Interviewer: The target is Irp2, from Enterobacterales, possibly a single domain of it: MISGAPSQDSLLPDNRHAADYQQLRERLIQELNLTPQQLHEESNLIQAGLDSIRLMRWLHWFRKNGYRLTLRELYAAPTLAAWNQLMLSRSPENAEKKRRPTNHPGRT

The starting nanobody, numbered sequentially along its chain, is: DVQLQASGGGSVQAGGSLRLSCVASQNISGFALVGWYRQVPGSQRERVALIILGRIRYAGSVEGRFTISRDNAKNSIYLQMNNLKPEDSAVYYCRALDFRDYWGQGTQVTVSS

In silico complex, binder last:
Amino acid sequence: MISGAPSQDSLLPDNRHAADYQQLRERLIQELNLTPQQLHEESNLIQAGLDSIRLMRWLHWFRKNGYRLTLRELYAAPTLAAWNQLMLSRSPENAEKKRRPTNHPGRT
Amino acid sequence: DVQLQASGGGSVQAGGSLRLSCVASQNISGFALVGWYRQVPGSQRERVALIILGRIRYAGSVEGRFTISRDNAKNSIYLQMNNLKPEDSAVYYCRALDFRDYWGQGTQVTVSS
Repeated sequence: MISGAPSQDSLLPDNRHAADYQQLRERLIQELNLTPQQLHEESNLIQAGLDSIRLMRWLHWFRKNGYRLTLRELYAAPTLAAWNQLMLSRSPENAEKKRRPTNHPGRT
Repeated sequence: DVQLQASGGGSVQAGGSLRLSCVASQNISGFALVGWYRQVPGSQRERVALIILGRIRYAGSVEGRFTISRDNAKNSIYLQMNNLKPEDSAVYYCRALDFRDYWGQGTQVTVSS
């Protein structure tokens, strides 16, 4: 469901979100024994070796950093592209706005 | 399991339009990621237009010319392609992802000068 122009590209300035995303990417490369060239933003992380234990640890990491995500959201589309989208919409700044996620496209 | 069937490709002159369809064998309205990718021989498959958790994202090269949409009642995902250019020639694949990764078999789009 489209409710206007989609959120723009990740043209965020240097902020905590951008730093968190970079740390996420670097840690996944190490955990999955990949090279940076092997981990594309559309790569299926489950197929690359992400298991449920690591996924739970990432959920805790996200929540510790203020991103209000669920386990379901993380494994439903396990790609860096999707996780970055979740981080943008569930960041501490956006959570303060009390957006009401839709069933489906807006979140929640 | 879900099966995706892409169709609607064909040959068209530059400046023309095509509408791609992807029909799923089961309800995909709750899938977190649906959309379209394309591939030319010798290259990696690239993102064209995706709906990720309700947000639409386009590759820069197609923004303003292509429109992704979906019809949940028909379990279908569409790509309206306007003002086509020769560089849009590729095999177009639809994708639906909800922990398992489903891909269509592709439909060829050929745009001639």

Designer: Every structure and binding outcome here is a prediction from modeling, not a measurement.

Interviewer: The first trial takes the binder's Arg57 to His in CDR2. The arginine only grazes target Ala81 and Gln85. What happens?

Designer: It is expected to reduce affinity, and the model cannot place the variant reliably. Histidine is shorter and mostly uncharged, so reach or charge may matter, but such faint contacts don't explain the loss.

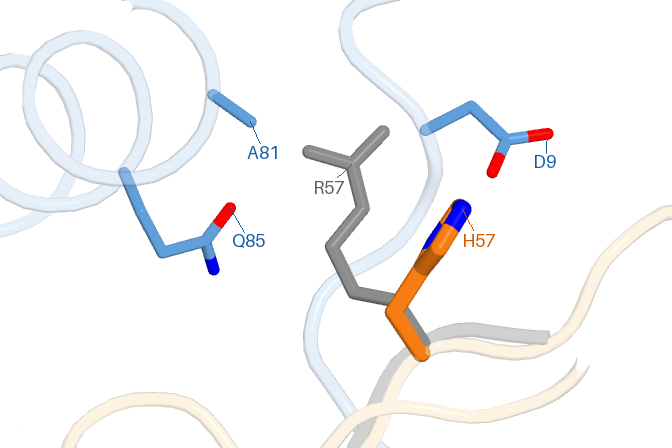
Arg57 to His overlaid on the earlier pose near target Ala81 and Gln85, with the old side chain gray, the new one orange and target residues blue. Throughout, dashed lines are the polar contacts of just the one model drawn; some don't hold up in repeat predictions, and the text doesn't count them.

Interviewer: What about Ala32 to Leu in CDR1? The alanine rests against target Ala76 and Ala77.

Designer: Affinity is expected to fall, with no dependable binding arrangement emerging. A methyl group fitted against the end of a target helix may leave too little room for leucine.

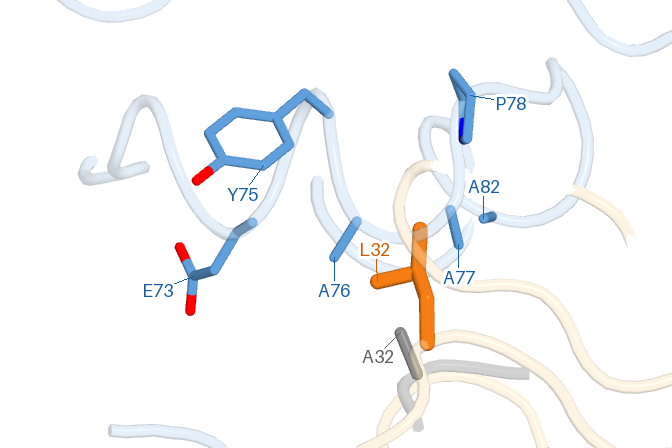
Ala32 to Leu overlaid on the earlier pose, by target Ala76 and Ala77.

Interviewer: In CDR3, Phe99 lies against target Tyr75 and makes backbone-to-backbone hydrogen bonds with Tyr75 and Ala76. How does Phe99 to Ser fare?

Designer: Expected affinity is about unchanged, so the starting design remains the running best. The pose shifts, with serine still touching target Tyr75 and hydrogen bonding to the backbones of Tyr75 and Ala76, while its own backbone bonds to Asn44. Binder Leu53 gains contact with target Glu73, and binder Arg57 replaces Arg55 against target Gln85. These adjustments may offset the missing ring.

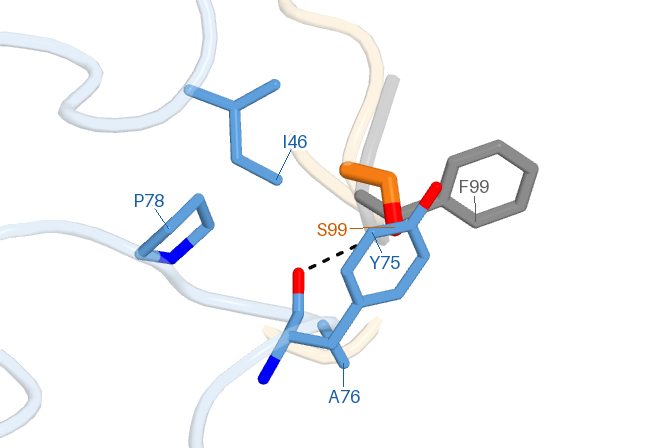
Phe99 to Ser beside target Tyr75 and Ala76.

Interviewer: Take Leu33 to Phe in CDR1 with Asp101 to Ser in CDR3. The leucine brushes target Glu42 and Thr79, and the aspartate hydrogen bonds to target Asn44.

Designer: The pair is expected to reduce affinity, and its placement is uncertain. The ring could crowd the interface, or serine could be too short to reach target Asn44.

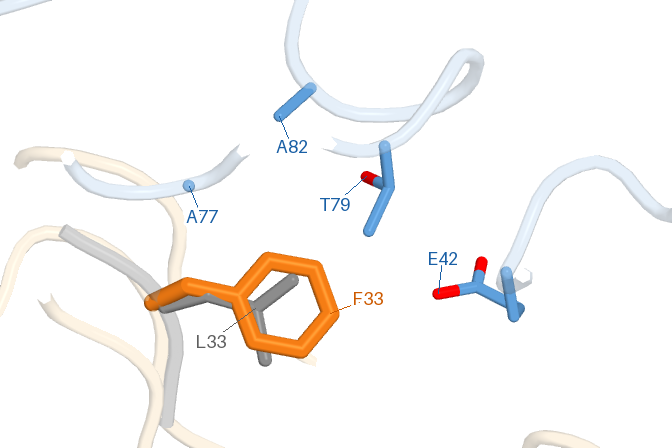
Leu33 to Phe overlaid on the earlier pose, near target Glu42 and Thr79.

Interviewer: And Leu33 to Val with Ile52 to Pro? Leu33 has those same light contacts, while Ile52, in CDR2, sits against target Ala82 and Gln85.

Designer: Weaker binding is expected, again without a trustworthy pose. Valine shortens the reach toward the target, and proline removes a backbone hydrogen bond donor and may distort CDR2. Either could be responsible.

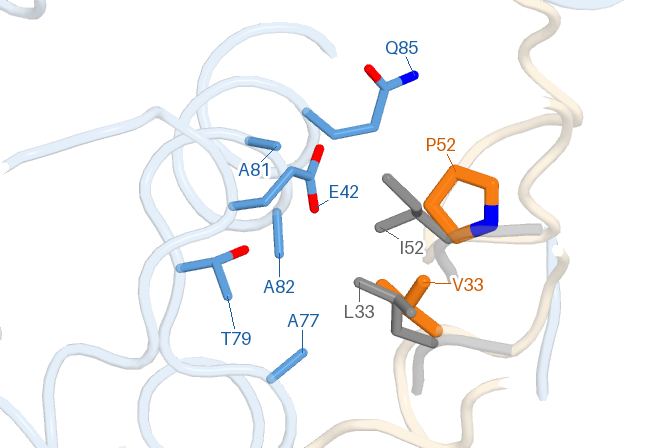
Ile52 to Pro and Leu33 to Val overlaid on the earlier pose, near target Glu42, Thr79, Ala82 and Gln85.

Interviewer: What does Leu53 to Ile do? This CDR2 leucine meets target Leu86.

Designer: It is expected to reduce affinity, and the model finds no convincing fit. Isoleucine is just as large and nonpolar but branches nearer the backbone, so shape probably matters here.

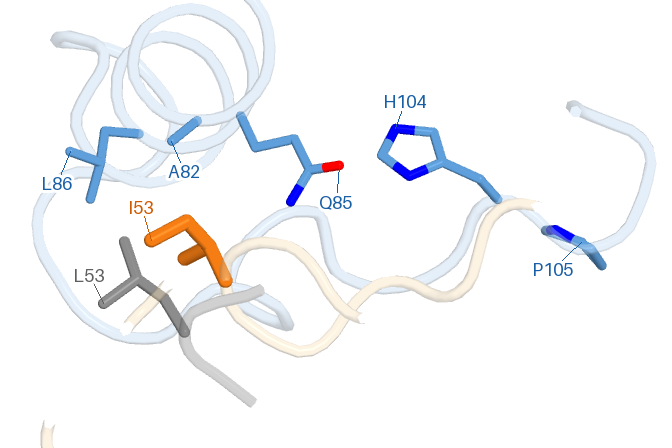
Leu53 to Ile near target Gln85 and Leu86.

Interviewer: Next come Phe31 to Gly in CDR1 and Arg55 to Thr in CDR2. Phe31 has no consistent target contact, and Arg55 leans on target Gln85.

Designer: Together they are expected to enhance affinity, and this becomes the running best. Thr55 keeps touching target Gln85 and adds a hydrogen bond to it, while Gly31 has no stable partner. The pose shifts, bringing binder Phe99 against target Arg72 and Ala76. A short hydroxyl side chain may suit the glutamine's amide, and glycine may let CDR1 relax, but their contributions can't be separated.

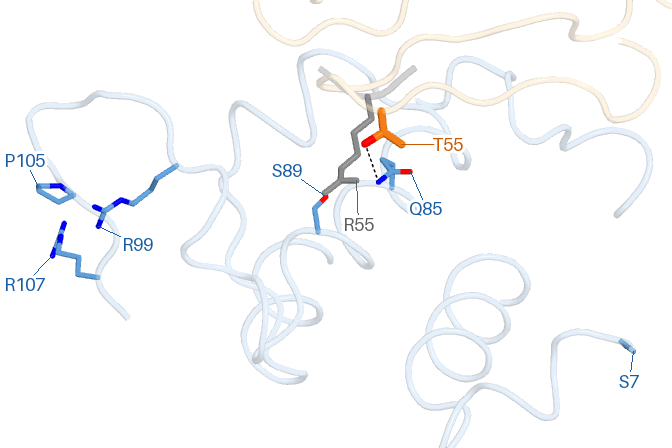
Arg55 to Thr near target Gln85 and Ser89.

Interviewer: From there, consider Gly31 to Trp with Phe99 to Glu. Gly31 has no regular contact, whereas Phe99 now nestles against target Arg72, Tyr75 and Ala76, with a backbone bond to Ala76.

Designer: Expected affinity drops sharply, and the pose is unresolved. Glutamate might seem a partner for target Arg72, but it puts charge beside the nonpolar surfaces of Tyr75 and Ala76. Tryptophan's bulk could also disturb CDR1.

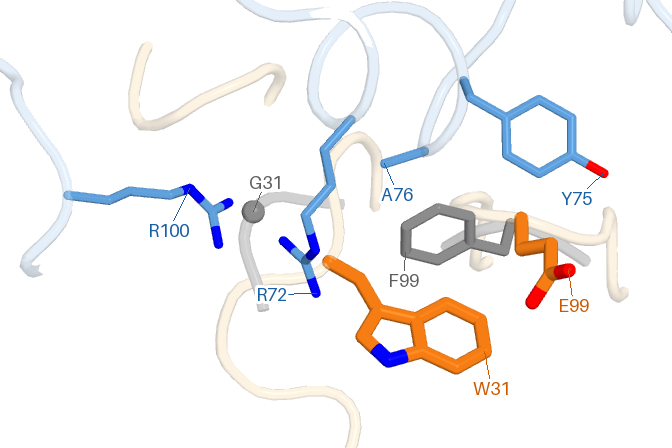
Phe99 to Glu and Gly31 to Trp overlaid on the earlier pose, with target Arg72, Tyr75 and Ala76.

Interviewer: How about Ile52 to Trp with Thr55 to Ser? Ile52 covers target Ala81, Ala82 and Gln85, and Thr55 touches and hydrogen bonds to that glutamine.

Designer: This is expected to reduce affinity greatly, with no reliable placement. Tryptophan may be too large to lie against this helix, and serine keeps the hydroxyl but gives up a methyl group that may help seat it.

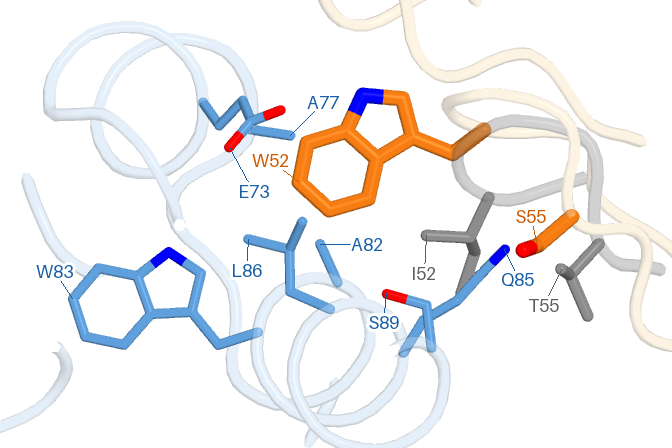
Ile52 to Trp and Thr55 to Ser near target Ala82, Gln85 and Leu86.

Interviewer: Neither CDR1 glycine contacts the target consistently. What follows from Gly30 to Phe with Gly31 to Pro?

Designer: A large loss of affinity is expected, and the model settles on no clear pose. Direct contacts don't explain it. Replacing both glycines may deny the loop a shape it needs.

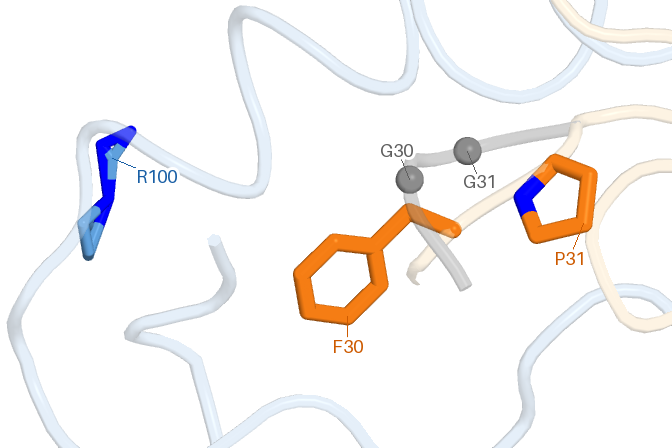
Gly30 to Phe and Gly31 to Pro, with target Arg100.

Interviewer: Then Gly31 to Leu with Phe99 to Ala? The glycine has no fixed partner, and the phenylalanine spans target Arg72, Tyr75 and Ala76.

Designer: Binding is expected to be much weaker, and the arrangement is uncertain. Alanine cannot cover what the ring does, though position 31 may also need to stay small and flexible.

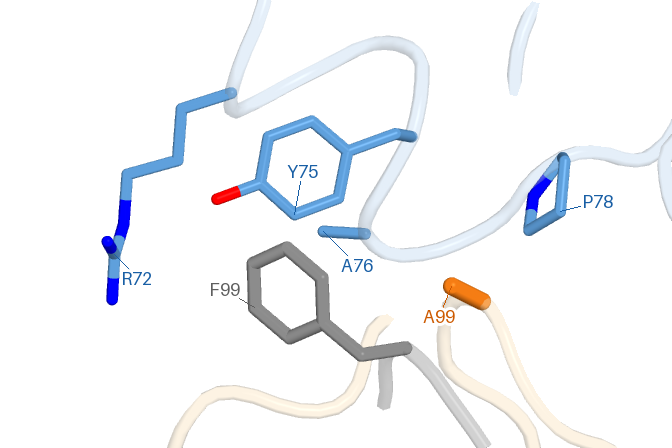
Phe99 to Ala by target Arg72, Tyr75 and Ala76.

Interviewer: Another trial combines Ile52 to Leu, facing target Ala81, Ala82 and Gln85, with Phe99 to Ser, facing target Arg72, Tyr75 and Ala76.

Designer: That is expected to reduce affinity severely, leaving no credible pose. Serine is tolerated in the starting design, but the ring has since gained contacts and may matter more. Alternatively, leucine's different branching may fit the helix poorly.

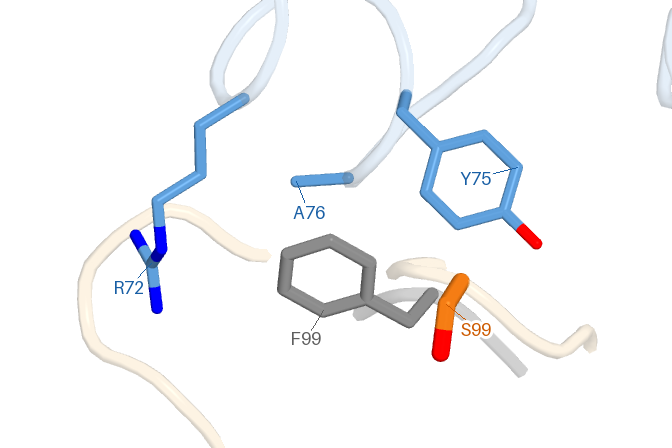
Phe99 to Ser overlaid on the earlier pose, by target Arg72, Tyr75 and Ala76.

Interviewer: What of Gly30 to Pro in CDR1 with Asp98 to Tyr in CDR3? Gly30 has no lasting target contact, and Asp98 just skims target Ala76.

Designer: They are expected to enhance affinity greatly and give the new running best. Tyr98 rests on target Ala76, while Pro30 still has no steady partner. Binder Leu33 now sits firmly against target Glu42 and Thr79, and binder Leu50 meets Glu42. An aromatic ring plausibly suits alanine's methyl better than a carboxylate does, and proline may brace CDR1, but neither is tested alone.

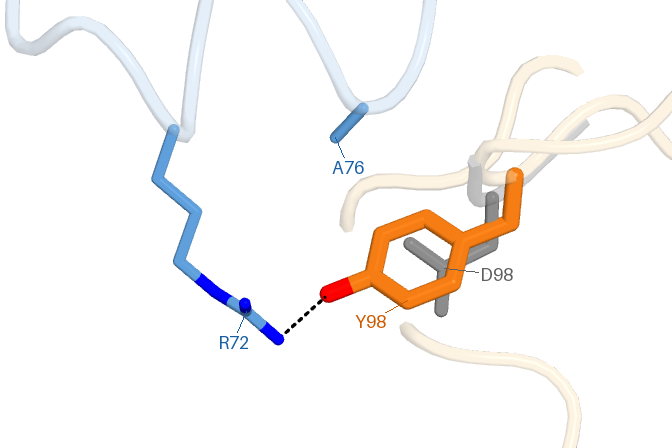
Asp98 to Tyr near target Arg72 and Ala76.

Interviewer: Within CDR3, what about Arg95 to Tyr with Tyr98 to Met? Arg95 hydrogen bonds to the backbone of target Glu42, and Tyr98 covers target Ala76.

Designer: Affinity is expected to decline steeply, and the binder's position is in doubt. Tyrosine may not reproduce arginine's bond, and it removes positive charge near an acidic loop. Methionine also lacks the flat face that covers target Ala76.

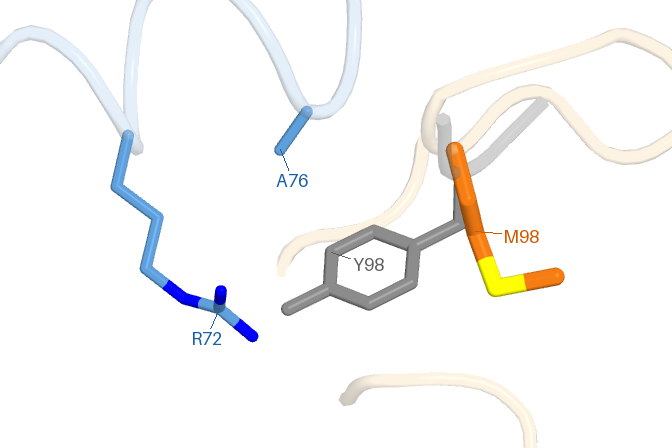
Tyr98 to Met overlaid on the earlier pose, near target Arg72 and Ala76.

Interviewer: And Phe99 to Thr alone? The ring still lies against target Arg72, Tyr75 and Ala76, with the backbone bond to Ala76.

Designer: This replacement is expected to reduce affinity. Threonine keeps that bond, adds one to the backbone of target Tyr75, and bonds through its own backbone to target Asn44. However, the ring's packing disappears, binder Leu53 leaves target Gln85, and binder Leu97 leaves target Ala77. Unlike with serine in the starting design, polar contacts apparently fail to compensate, perhaps because the ring now covers more.

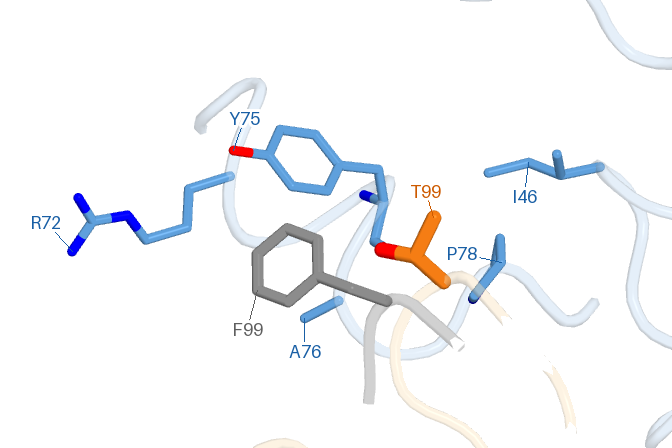
Phe99 to Thr among target Arg72, Tyr75 and Ala76.

Interviewer: Consider Leu50 to Lys in CDR2 with Phe99 to Glu. Leu50 touches target Glu42, and Phe99 has those same contacts with target Arg72, Tyr75 and Ala76.

Designer: Much lower affinity is expected, with no well-defined complex. Each new charge has an opposite charge nearby, but partly burying charges costs them their water, and both replacements give up nonpolar contact. Either could account for the loss.

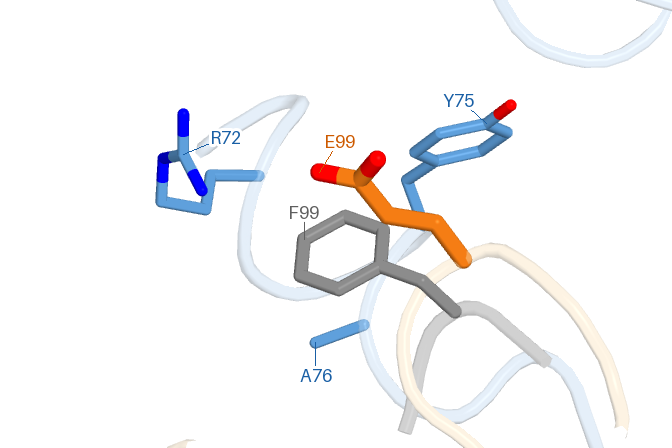
Phe99 to Glu beside target Arg72, Tyr75 and Ala76.

Interviewer: What happens with Leu50 to Met, at that same contact with target Glu42?

Designer: It is expected to enhance affinity, so it joins the running best. Methionine reaches target Glu41 as well as Glu42, and binder Arg47, in the framework, now also presses against Glu42. A longer, flexible, uncharged side chain can probably lie along the glutamates' carbon stems while leaving their charged tips free for salt bridges.

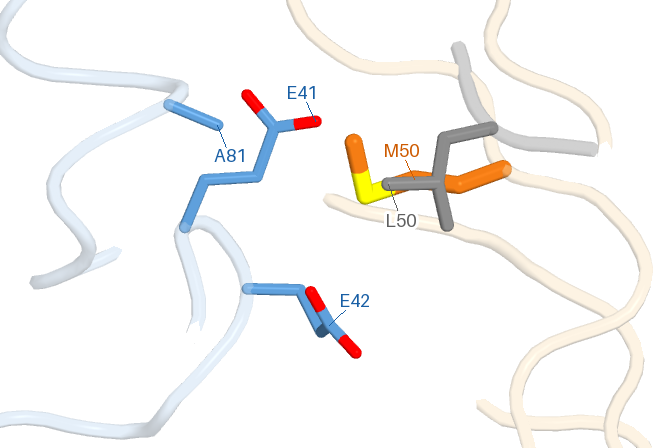
Leu50 to Met near target Glu41 and Glu42.

Interviewer: And Ile52 to Thr with Tyr98 to Val? Ile52 rests on target Ala81 and Ala82, and Tyr98 on target Ala76.

Designer: The pair is expected to reduce affinity substantially. Thr52 retains target Ala81 but loses Ala82, and Val98 hardly reaches Ala76. Binder Leu97 also loses target Ala77, and binder Phe99 loses target Arg72. Both replacements are smaller, so thinner coverage of the target's alanines is a likely cause.

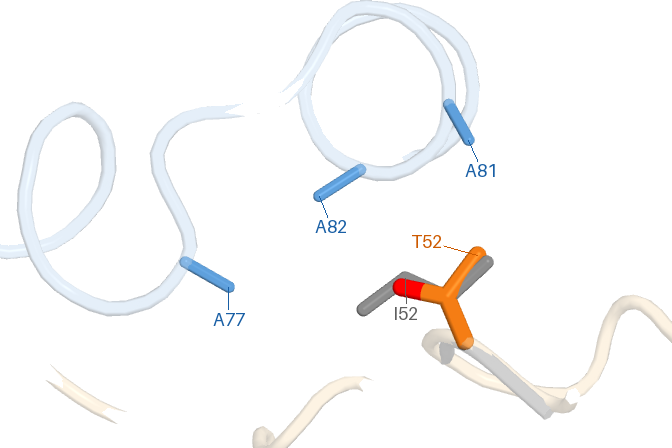
Ile52 to Thr near target Ala77, Ala81 and Ala82.

Interviewer: Which design is best overall?

Designer: The one carrying Gly30 to Pro, Phe31 to Gly, Leu50 to Met, Arg55 to Thr and Asp98 to Tyr. It is expected to enhance affinity greatly over the start, and its interface is modeled with confidence: DVQLQASGGGSVQAGGSLRLSCVASQNISPGALVGWYRQVPGSQRERVAMIILGTIRYAGSVEGRFTISRDNAKNSIYLQMNNLKPEDSAVYYCRALYFRDYWGQGTQVTVSS

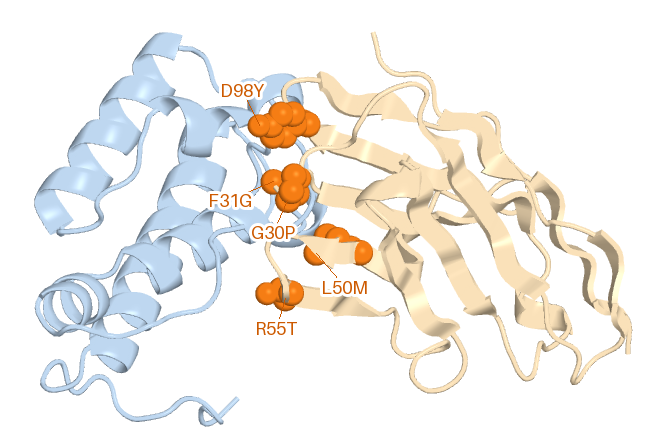
The whole final complex, with the target pale blue, the binder pale orange and side chains that differ from the start as orange spheres.

Interviewer: What does this target want from a binder?

Designer: The predictions favor nonpolar coverage of its alanine-rich surface. In CDR3, aromatic Tyr98 and Phe99 cover target Ala76, with Phe99 extending to target Arg72 and Tyr75, while Leu97 lies against target Asn44, Ala77 and Pro78. In CDR2, Ile52 fits target Ala81 and Ala82, Leu53 meets target Gln85 and Leu86, and small, polar Thr55 bonds to Gln85.

The target's acidic loop takes both charge and packing. Binder Arg47 forms salt bridges with Glu41 and Glu42, and binder Arg57 with Glu41, while the binder's Leu33, Tyr37 and Met50 supply uncharged contact. Binder Arg95 bonds to the backbone of target Glu42, and binder Asp101 to target Asn44.

The predictions disfavor enlarging binder position 32, altering the branching at 53, putting histidine at 57, or shrinking 99 to threonine once its ring is fully engaged. Less certainly, since these changes come in pairs, they argue against new charges at 50 or 99, other shapes at 52, losing the ring at 98, and replacing Gly31, whose role may be to shape its loop.